# Reading an Interface: Edits to a Minibinder for an EIIB Type-3 Domain

The target is the PTS EIIB type-3 domain-containing protein from *Weissella kandleri*. Every structure here is modelled, and every verdict on binding comes from computed interface scores, not from experiments.

Target sequence: MADQRVMLVGVPGLSTTLFMEDLKSTAKQQGHFYEISIVSTDQLADALSDVQPEVVLALPMVAYQWDTINQVLDQHDLPGALLDMHEFGNIQQEKLVNLIENLTA

Starting design, a 93-residue minibinder: MSSKEYRKEIFEEFAKLINRANKILEKAVKLGIDEKMEKEHEEFLEAFDFFLAFLFKNDPVESSEEVFEDFLKLVKEFKKFLDEFEKLVKENE

Folding the sequences together gives this model.
Amino acid sequence: MADQRVMLVGVPGLSTTLFMEDLKSTAKQQGHFYEISIVSTDQLADALSDVQPEVVLALPMVAYQWDTINQVLDQHDLPGALLDMHEFGNIQQEKLVNLIENLTA
Amino acid sequence: MSSKEYRKEIFEEFAKLINRANKILEKAVKLGIDEKMEKEHEEFLEAFDFFLAFLFKNDPVESSEEVFEDFLKLVKEFKKFLDEFEKLVKENE
């Protein structure tokens, strides 16, 4: 099984914690073991040096910062996506695992 | 209109509120309101987070009528928080 380092860009809180827990669980059910980190947009550049994620996902609460986030990802040659409400909701987590795997393939 | 079609419309109204929330957050940061009015900014972020957390335990389109009615109340309440925060940002333009 492959380990993946996934970085979430968002705002610390209950929704982000629940999202991370559900994503880890859904990935595990599909045979993927994710190490997930959560950072703010301001922390992103420094965190990329420390954590070295393979993919970065921006959550809905930071959608307005996506241009900034994506510019940092391009500078580090990292794949990423901005998640909309359909991708963020619990019922779409299987599709999200597929998205992550496609982005890191 | 079917109940499922109506529920999808309400979900899309919530998604539009999230778009509005992001637009006003961008403006608030440009005006320095996240620092100048830190308490009000944090209270809005807490409300935004609370309403997003609902979606991890509930599917408002496919759920019971009771859960959907709770979702309707949450959408109305989030709109109130958003209206109040937009007014604050506009007053500090």

The binder sits on the target through its helices 1 and 2. On helix 1, F11, A15 and I18 rest against the target's M85, while N22 hydrogen-bonds to the backbone of the target's P60, A63 and Y64. On helix 2, L45, F48 and L52 meet the target's M61, D49 hydrogen-bonds to the target's S15 and to the backbone of L14 and S15, A53 lies against those same two residues, and F56 reaches the target's L18, F19 and F88. Helix 3 makes no steady contact.

Each variant below is compared with the template, the best design so far. An edit joins the template only if the variant is predicted to be better.

## 1. F48P, L55S, F56H

Sort F48P, L55S and F56H, made together, into one of three bins: stronger binder, weaker binder, or no change. Weaker binder, by prediction, so the template stays as it is.

F48 touches the target's M61, and P48 has no steady contact. L55 rests on the target's M85, while S55 has only a faint contact with N90. H56 keeps L18 and F19 and adds hydrogen bonds to D22 and to the backbone of F88; its own backbone also bonds to N90. The likely cost is lost hydrophobic contact at 48 and 55, though the three edits can't be separated.

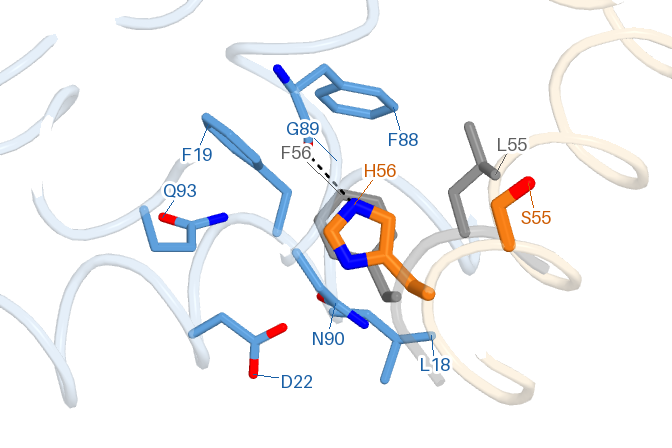
Close-up of F56H and L55S near the target's L18, F19, D22, F88 and N90, with old side chains gray, new ones orange and target residues blue. Throughout, dashed lines are the polar contacts of just the one model drawn; the text goes by what most predictions agree on, which may be fewer bonds.

## 2. F48M

Does F48M compromise recognition of the target? No, predicted recognition is about the same, and the template keeps F48.

M48 still covers the target's M61. Some neighbours let go: L45 and D49 lose their contact with M61, and L55 loses M85. One hydrophobic side chain replaces another here, which probably explains why so little changes overall.

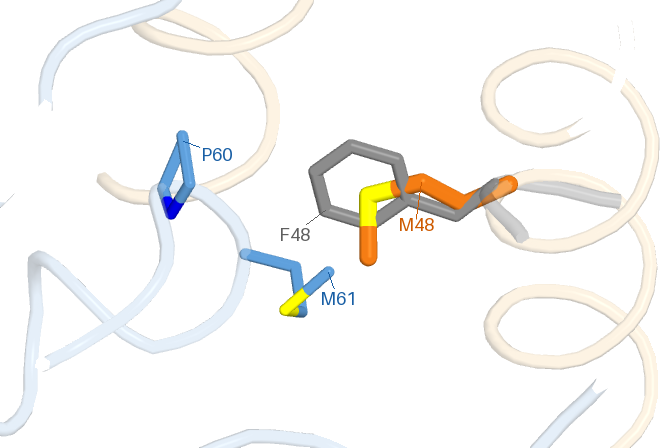
Close-up of F48M beside the target's P60 and M61.

## 3. E12R, L25I, F56Y

In the computational model, does the trio E12R, L25I and F56Y tighten or loosen the complex with the target? It loosens the complex, by a large margin, and the template is unchanged.

In the template, E12 hydrogen-bonds to the target's H86, L25 lies on Y64, and F56 sits among L18, F19 and F88. The variant's placement on the target can't be modelled reliably, so its new contacts are unknown. E12R reverses a charge at a hydrogen-bonding position, which may contribute, but no single edit can be blamed.

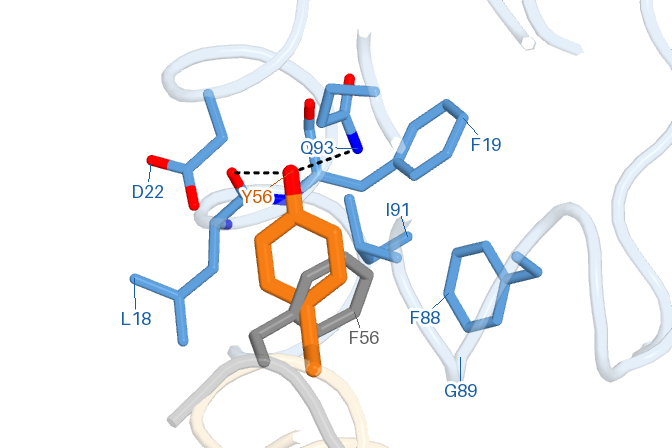
Close-up of F56Y near the target's L18, F19, D22, F88 and G89.

## 4. A53E

How would you characterise the impact of A53E on the bound state? The bound state is strongly destabilised in the prediction, and A53 stays in the template.

A53 is a small residue lying against the target's L14 and S15. E53 keeps only L14. Further along, N22 and E26 lose contact with the target's Y64, and L45 loses M61. A plausible reading is that a larger, charged side chain fits poorly at this close-set spot.

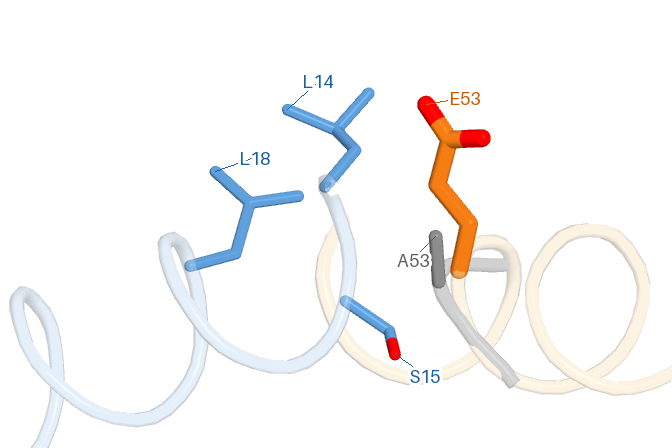
Close-up of A53E beside the target's L14, S15 and L18.

## 5. L55Y

Tell me if L55Y compromises binding. It doesn't; predicted binding is stronger, and Y55 joins the template.

L55 touches only the target's M85. Y55 touches M85, F88 and G89, and its side chain hydrogen-bonds to the backbone of M85. Nearby, F56 also gains contact with G89. The gain probably comes from a larger aromatic side chain that can also hydrogen-bond.

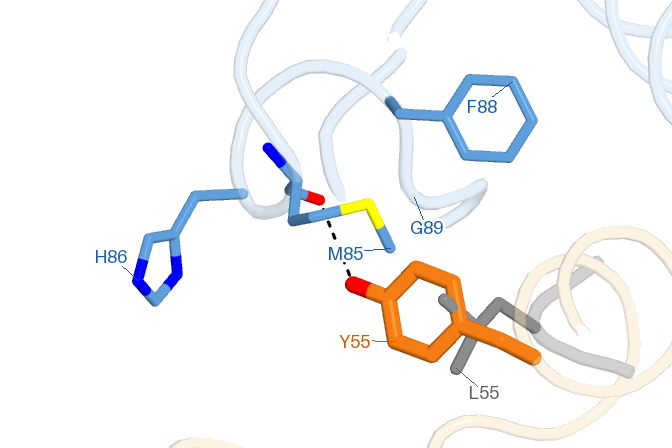
Close-up of L55Y beside the target's M85, H86, F88 and G89.

## 6. I18V, F71S

If I18V and F71S went into the binder, would the complex with the target be more or less stable? More stable, according to the model, and both edits are carried forward.

V18 keeps its predecessor's contact with the target's M85. Position 71, on helix 3, has no steady target contact before or after. The backbone of F56 now hydrogen-bonds with that of N90, but Y55 loses its hydrogen bond to M85 and its contacts with M85 and F88. These mixed changes don't settle the cause, and the two edits can't be told apart.

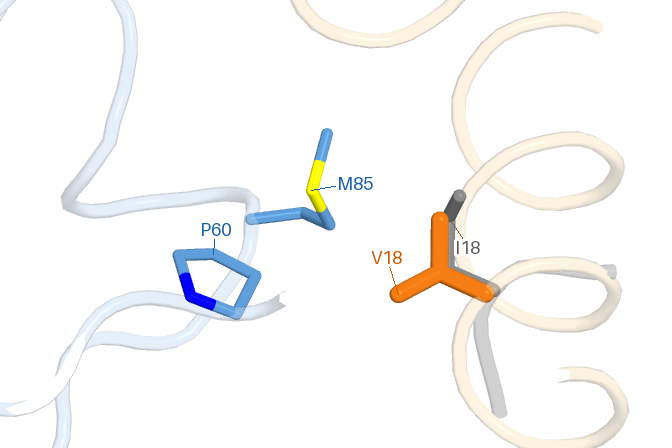
Close-up of I18V beside the target's P60 and M85.

## 7. L45W, A53I

Sort L45W with A53I into one of three bins: stronger binder, weaker binder, or no change. Weaker binder, and by a wide predicted margin; neither edit is kept.

W45 holds the target's M61 and adds V11. I53 still touches L14 and S15, V18 gains P60, and Y55 regains M85, including the hydrogen bond to its backbone. Only F11's contact with M85 disappears. The contact list therefore doesn't explain so large a drop; extra bulk at both positions may be hard to accommodate.

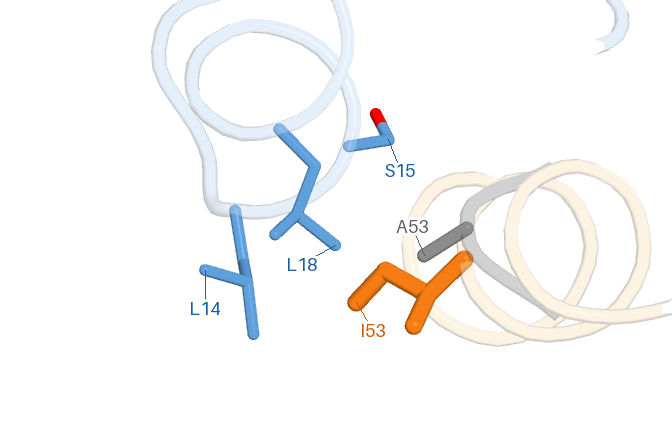
Close-up of A53I beside the target's L14, S15 and L18.

## 8. N22F, F56E, K57Y

Does the combination N22F, F56E and K57Y compromise recognition of the target? Yes, predicted recognition is badly compromised, and the template stands.

In the template, N22 hydrogen-bonds to the backbone of the target's P60, A63 and Y64. F56 lies among L18, F19, D22, F88, G89 and N90, and K57 touches L18. The variant has no dependable modelled placement, so its contacts can't be read. Losing a polar group at 22 and placing a charge at 56 could both hurt, but their shares are unknown.

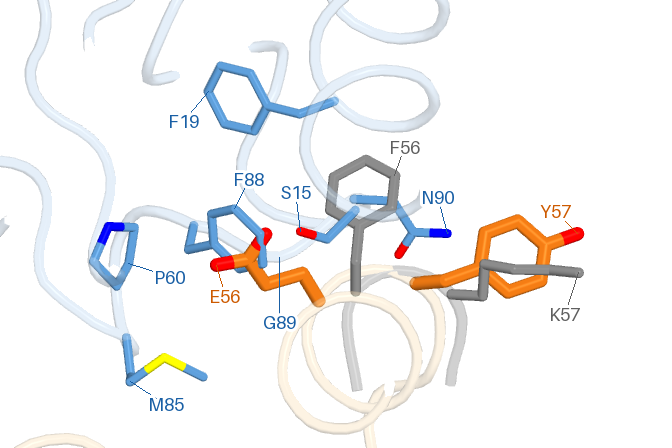
Close-up of F56E and K57Y, with the variant laid onto the earlier design's pose, near the target's F19, F88, G89 and N90.

## 9. F56M

In the computational model, does F56M tighten or loosen the complex with the target? Neither; the modelled complex scores about the same, and F56 remains.

M56 keeps the target's L18, F19 and F88 and the backbone hydrogen bond with N90, but loses side-chain contact with D22, G89 and N90. Elsewhere, D49 gains L14 and Y55 regains M85, while E12 loses its hydrogen bond to H86. Methionine is also hydrophobic, which probably lets it stand in for phenylalanine.

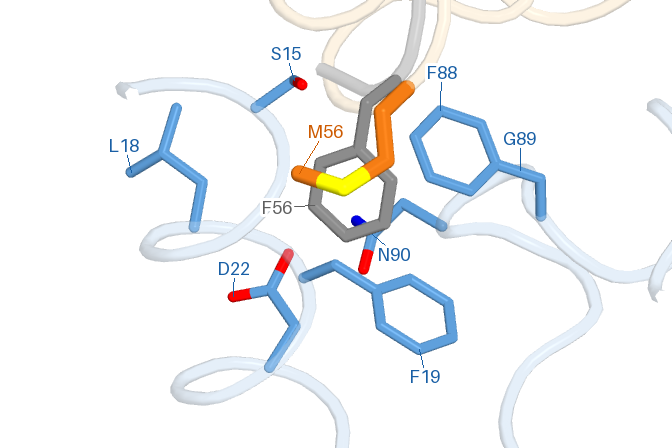
Close-up of F56M near the target's L18, F19, D22, F88, G89 and N90.

## 10. N22M

How would you characterise the impact of N22M on the bound state? The bound state is predicted to be severely destabilised, so N22 stays.

N22 hydrogen-bonds to the backbone of the target's P60, A63 and Y64 and also rests against A63 and Y64. With M22, no trustworthy placement emerges from the modelling. Methionine's side chain can't replace the amide's hydrogen bonds, which is the likely reason for the fall.

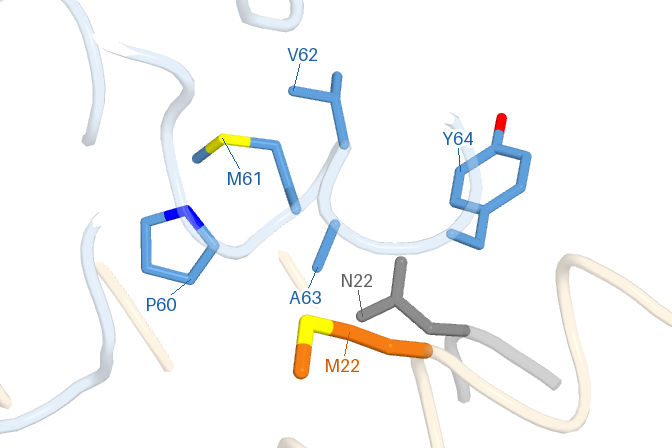
Close-up of N22M near the target's P60, M61, V62, A63 and Y64.

## 11. V29R, L52E, D59S

Tell me if V29R, L52E and D59S together compromise binding. Yes, predicted binding is heavily compromised, and none of the three is kept.

V29 only grazes the target's Y64, D59 touches I91, and L52 sits among M61, M85 and F88. The model can't place the variant with confidence, so the new contacts are unknown. L52E puts a charge among hydrophobic target residues, a likely problem, though the other two edits may contribute.

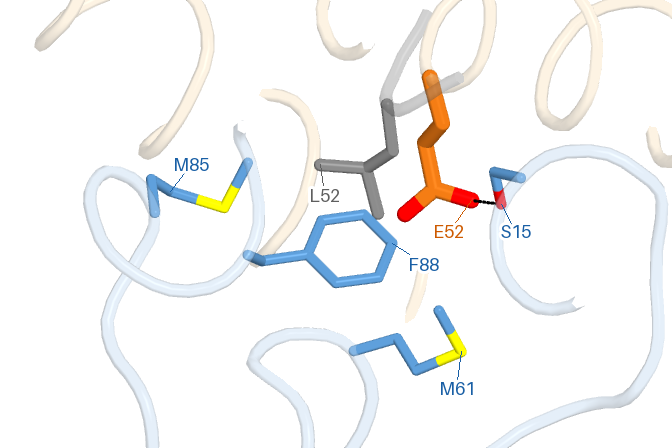
Close-up of L52E near the target's S15, M61, M85 and F88.

## 12. F48Y

If F48Y went into the binder, would the complex with the target be more or less stable? Far less stable, the model predicts, and F48 is retained.

Y48 still covers the target's M61, and Y55 regains M85. Against that, E12 loses its hydrogen bond to H86, A15 loses M85, and N22 loses its hydrogen bond to the backbone of A63. The added polar hydroxyl may suit this hydrophobic spot poorly.

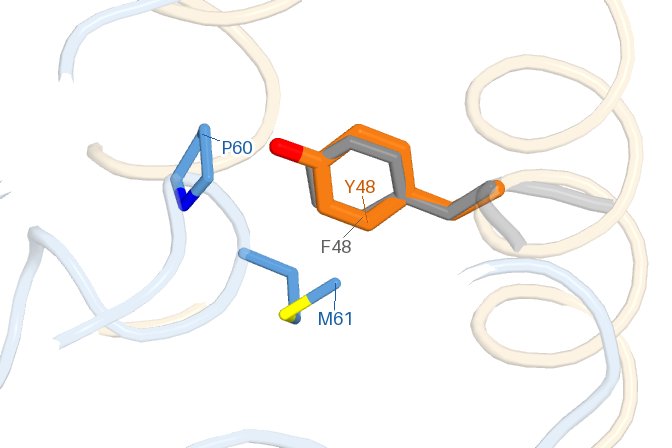
Close-up of F48Y beside the target's P60 and M61.

## 13. A53L

Sort A53L into one of three bins: stronger binder, weaker binder, or no change. Weaker binder, by prediction, and A53 stays.

L53 keeps the target's L14 and S15 and adds L18. Y55 also regains M85 and F88. On helix 1, however, F11 loses M85 and E12 loses its hydrogen bond to H86. The larger side chain may gain local contact at the expense of the fit elsewhere.

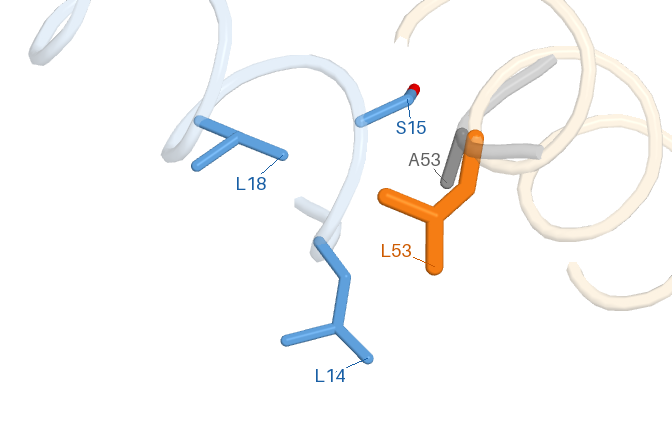
Close-up of A53L beside the target's L14, S15 and L18.

## 14. A53E

Does A53E, now tried on the updated template, compromise recognition of the target? Yes, recognition is predicted to be worse, and A53 stays again.

This time E53 keeps both L14 and S15 of the target. The one recorded loss is the backbone hydrogen bond between F56 and N90. As before, the added size and charge are the likely burden.

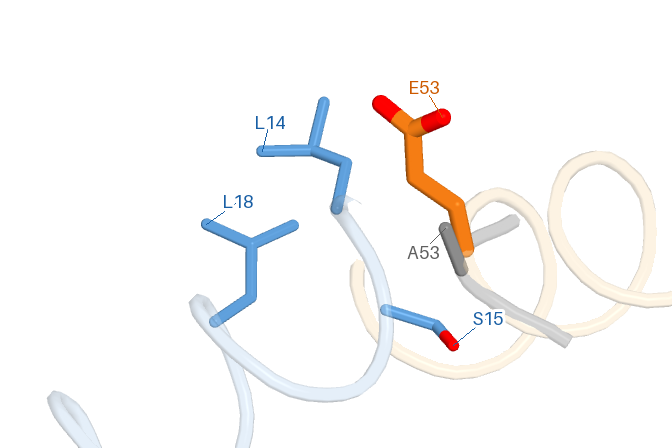
Close-up of A53E on the updated template, beside the target's L14, S15 and L18.

## 15. N19D, D34P, L52M

In the computational model, do N19D, D34P and L52M tighten or loosen the complex with the target? They tighten it, and all three enter the template.

Positions 19 and 34 have no steady target contact before or after. M52 keeps the target's M61, M85 and F88 and adds P60, while L45 loses M61. The new hydrophobic contact at 52 may help, but the other two edits can't be ruled out as contributors.

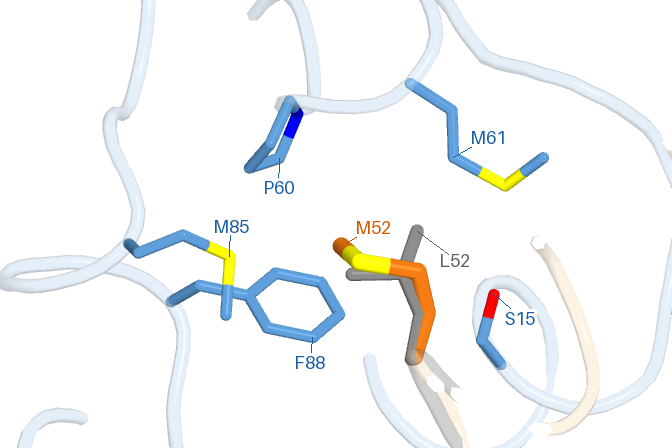
Close-up of L52M near the target's S15, P60, M61, M85 and F88.

## 16. V18M, M52I, F56H

How would you characterise the impact of V18M, M52I and F56H on the bound state? The bound state is strongly destabilised in the prediction, and the template is unchanged.

M18 adds the target's P60 to M85. I52 gains S15 but loses P60. H56 gains hydrogen bonds to D22 and to the backbone of F88 but loses G89, and K57 forms a salt bridge with D22. A15 loses M85. With so many contacts gained, the list doesn't explain the drop, and the edits can't be separated.

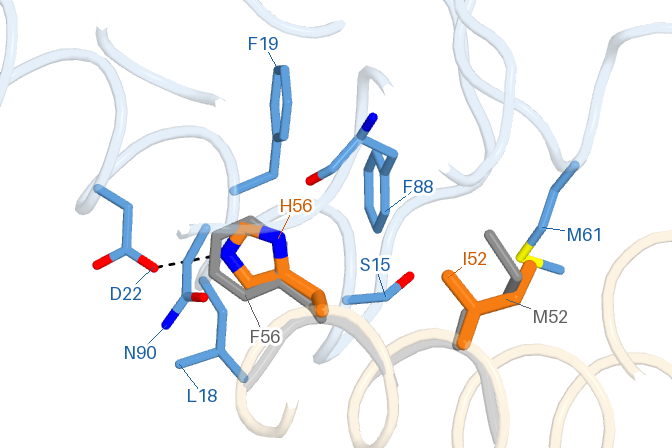
Close-up of F56H and M52I near the target's S15, L18, F19, D22, M61, F88 and N90.

## 17. N22L

Tell me if N22L compromises binding. Yes, predicted binding is severely compromised, and N22 stays.

L22 touches the target's M61 and A63, but contact with Y64 is gone, as are all the hydrogen bonds to the backbone of P60, A63 and Y64. A hydrophobic side chain can't supply those bonds, which probably accounts for the loss.

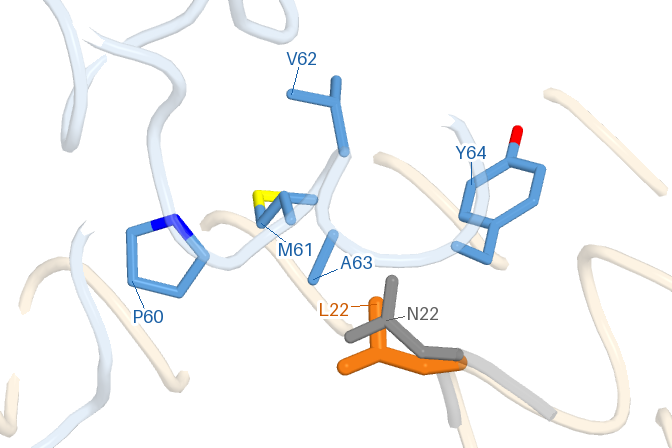
Close-up of N22L near the target's P60, M61, V62, A63 and Y64.

## The final design

The best design overall is the template from variant 15. It carries L55Y, I18V, F71S, N19D, D34P and L52M, and is predicted to bind far better than the starting design.

Final design: MSSKEYRKEIFEEFAKLVDRANKILEKAVKLGIPEKMEKEHEEFLEAFDFFMAFYFKNDPVESSEEVFEDSLKLVKEFKKFLDEFEKLVKENE

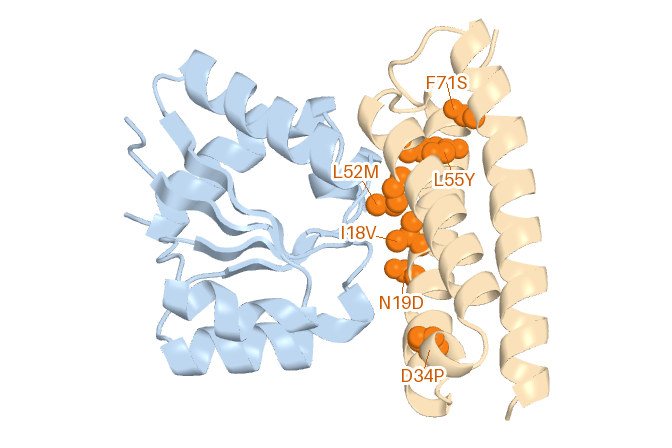
The whole final complex, with the target pale blue, the binder pale orange, and the side chains that differ from the start shown as orange spheres.

## What this target wants from a binder

The predictions favor a polar anchor at binder position 22. Asparagine bonds to the backbone of the target's P60, A63 and Y64, and methionine and leucine each fail badly there when tried alone.

Position 53, against the target's L14 and S15, favors small alanine. Glutamate and leucine both score worse alone, and isoleucine does so alongside L45W.

Position 48, over the target's M61, favors a hydrophobic side chain without a hydroxyl: phenylalanine and methionine score alike, while tyrosine is far worse. Position 56, near L18, F19 and F88, also accepts phenylalanine or methionine. Histidine, tyrosine and glutamate appear there only in losing combinations, so the case against them is weaker.

Tyrosine at 55 is favored over leucine, although its contacts with the target's M85 come and go between models. Methionine at 52 and valine at 18 sit in improved designs, but each arrived with other edits, so their own value is unproven. A charge at 52, facing M61, M85 and F88, is best avoided, with the same caution.

Finally, more contacts don't guarantee a better prediction: several variants gain some and still fall.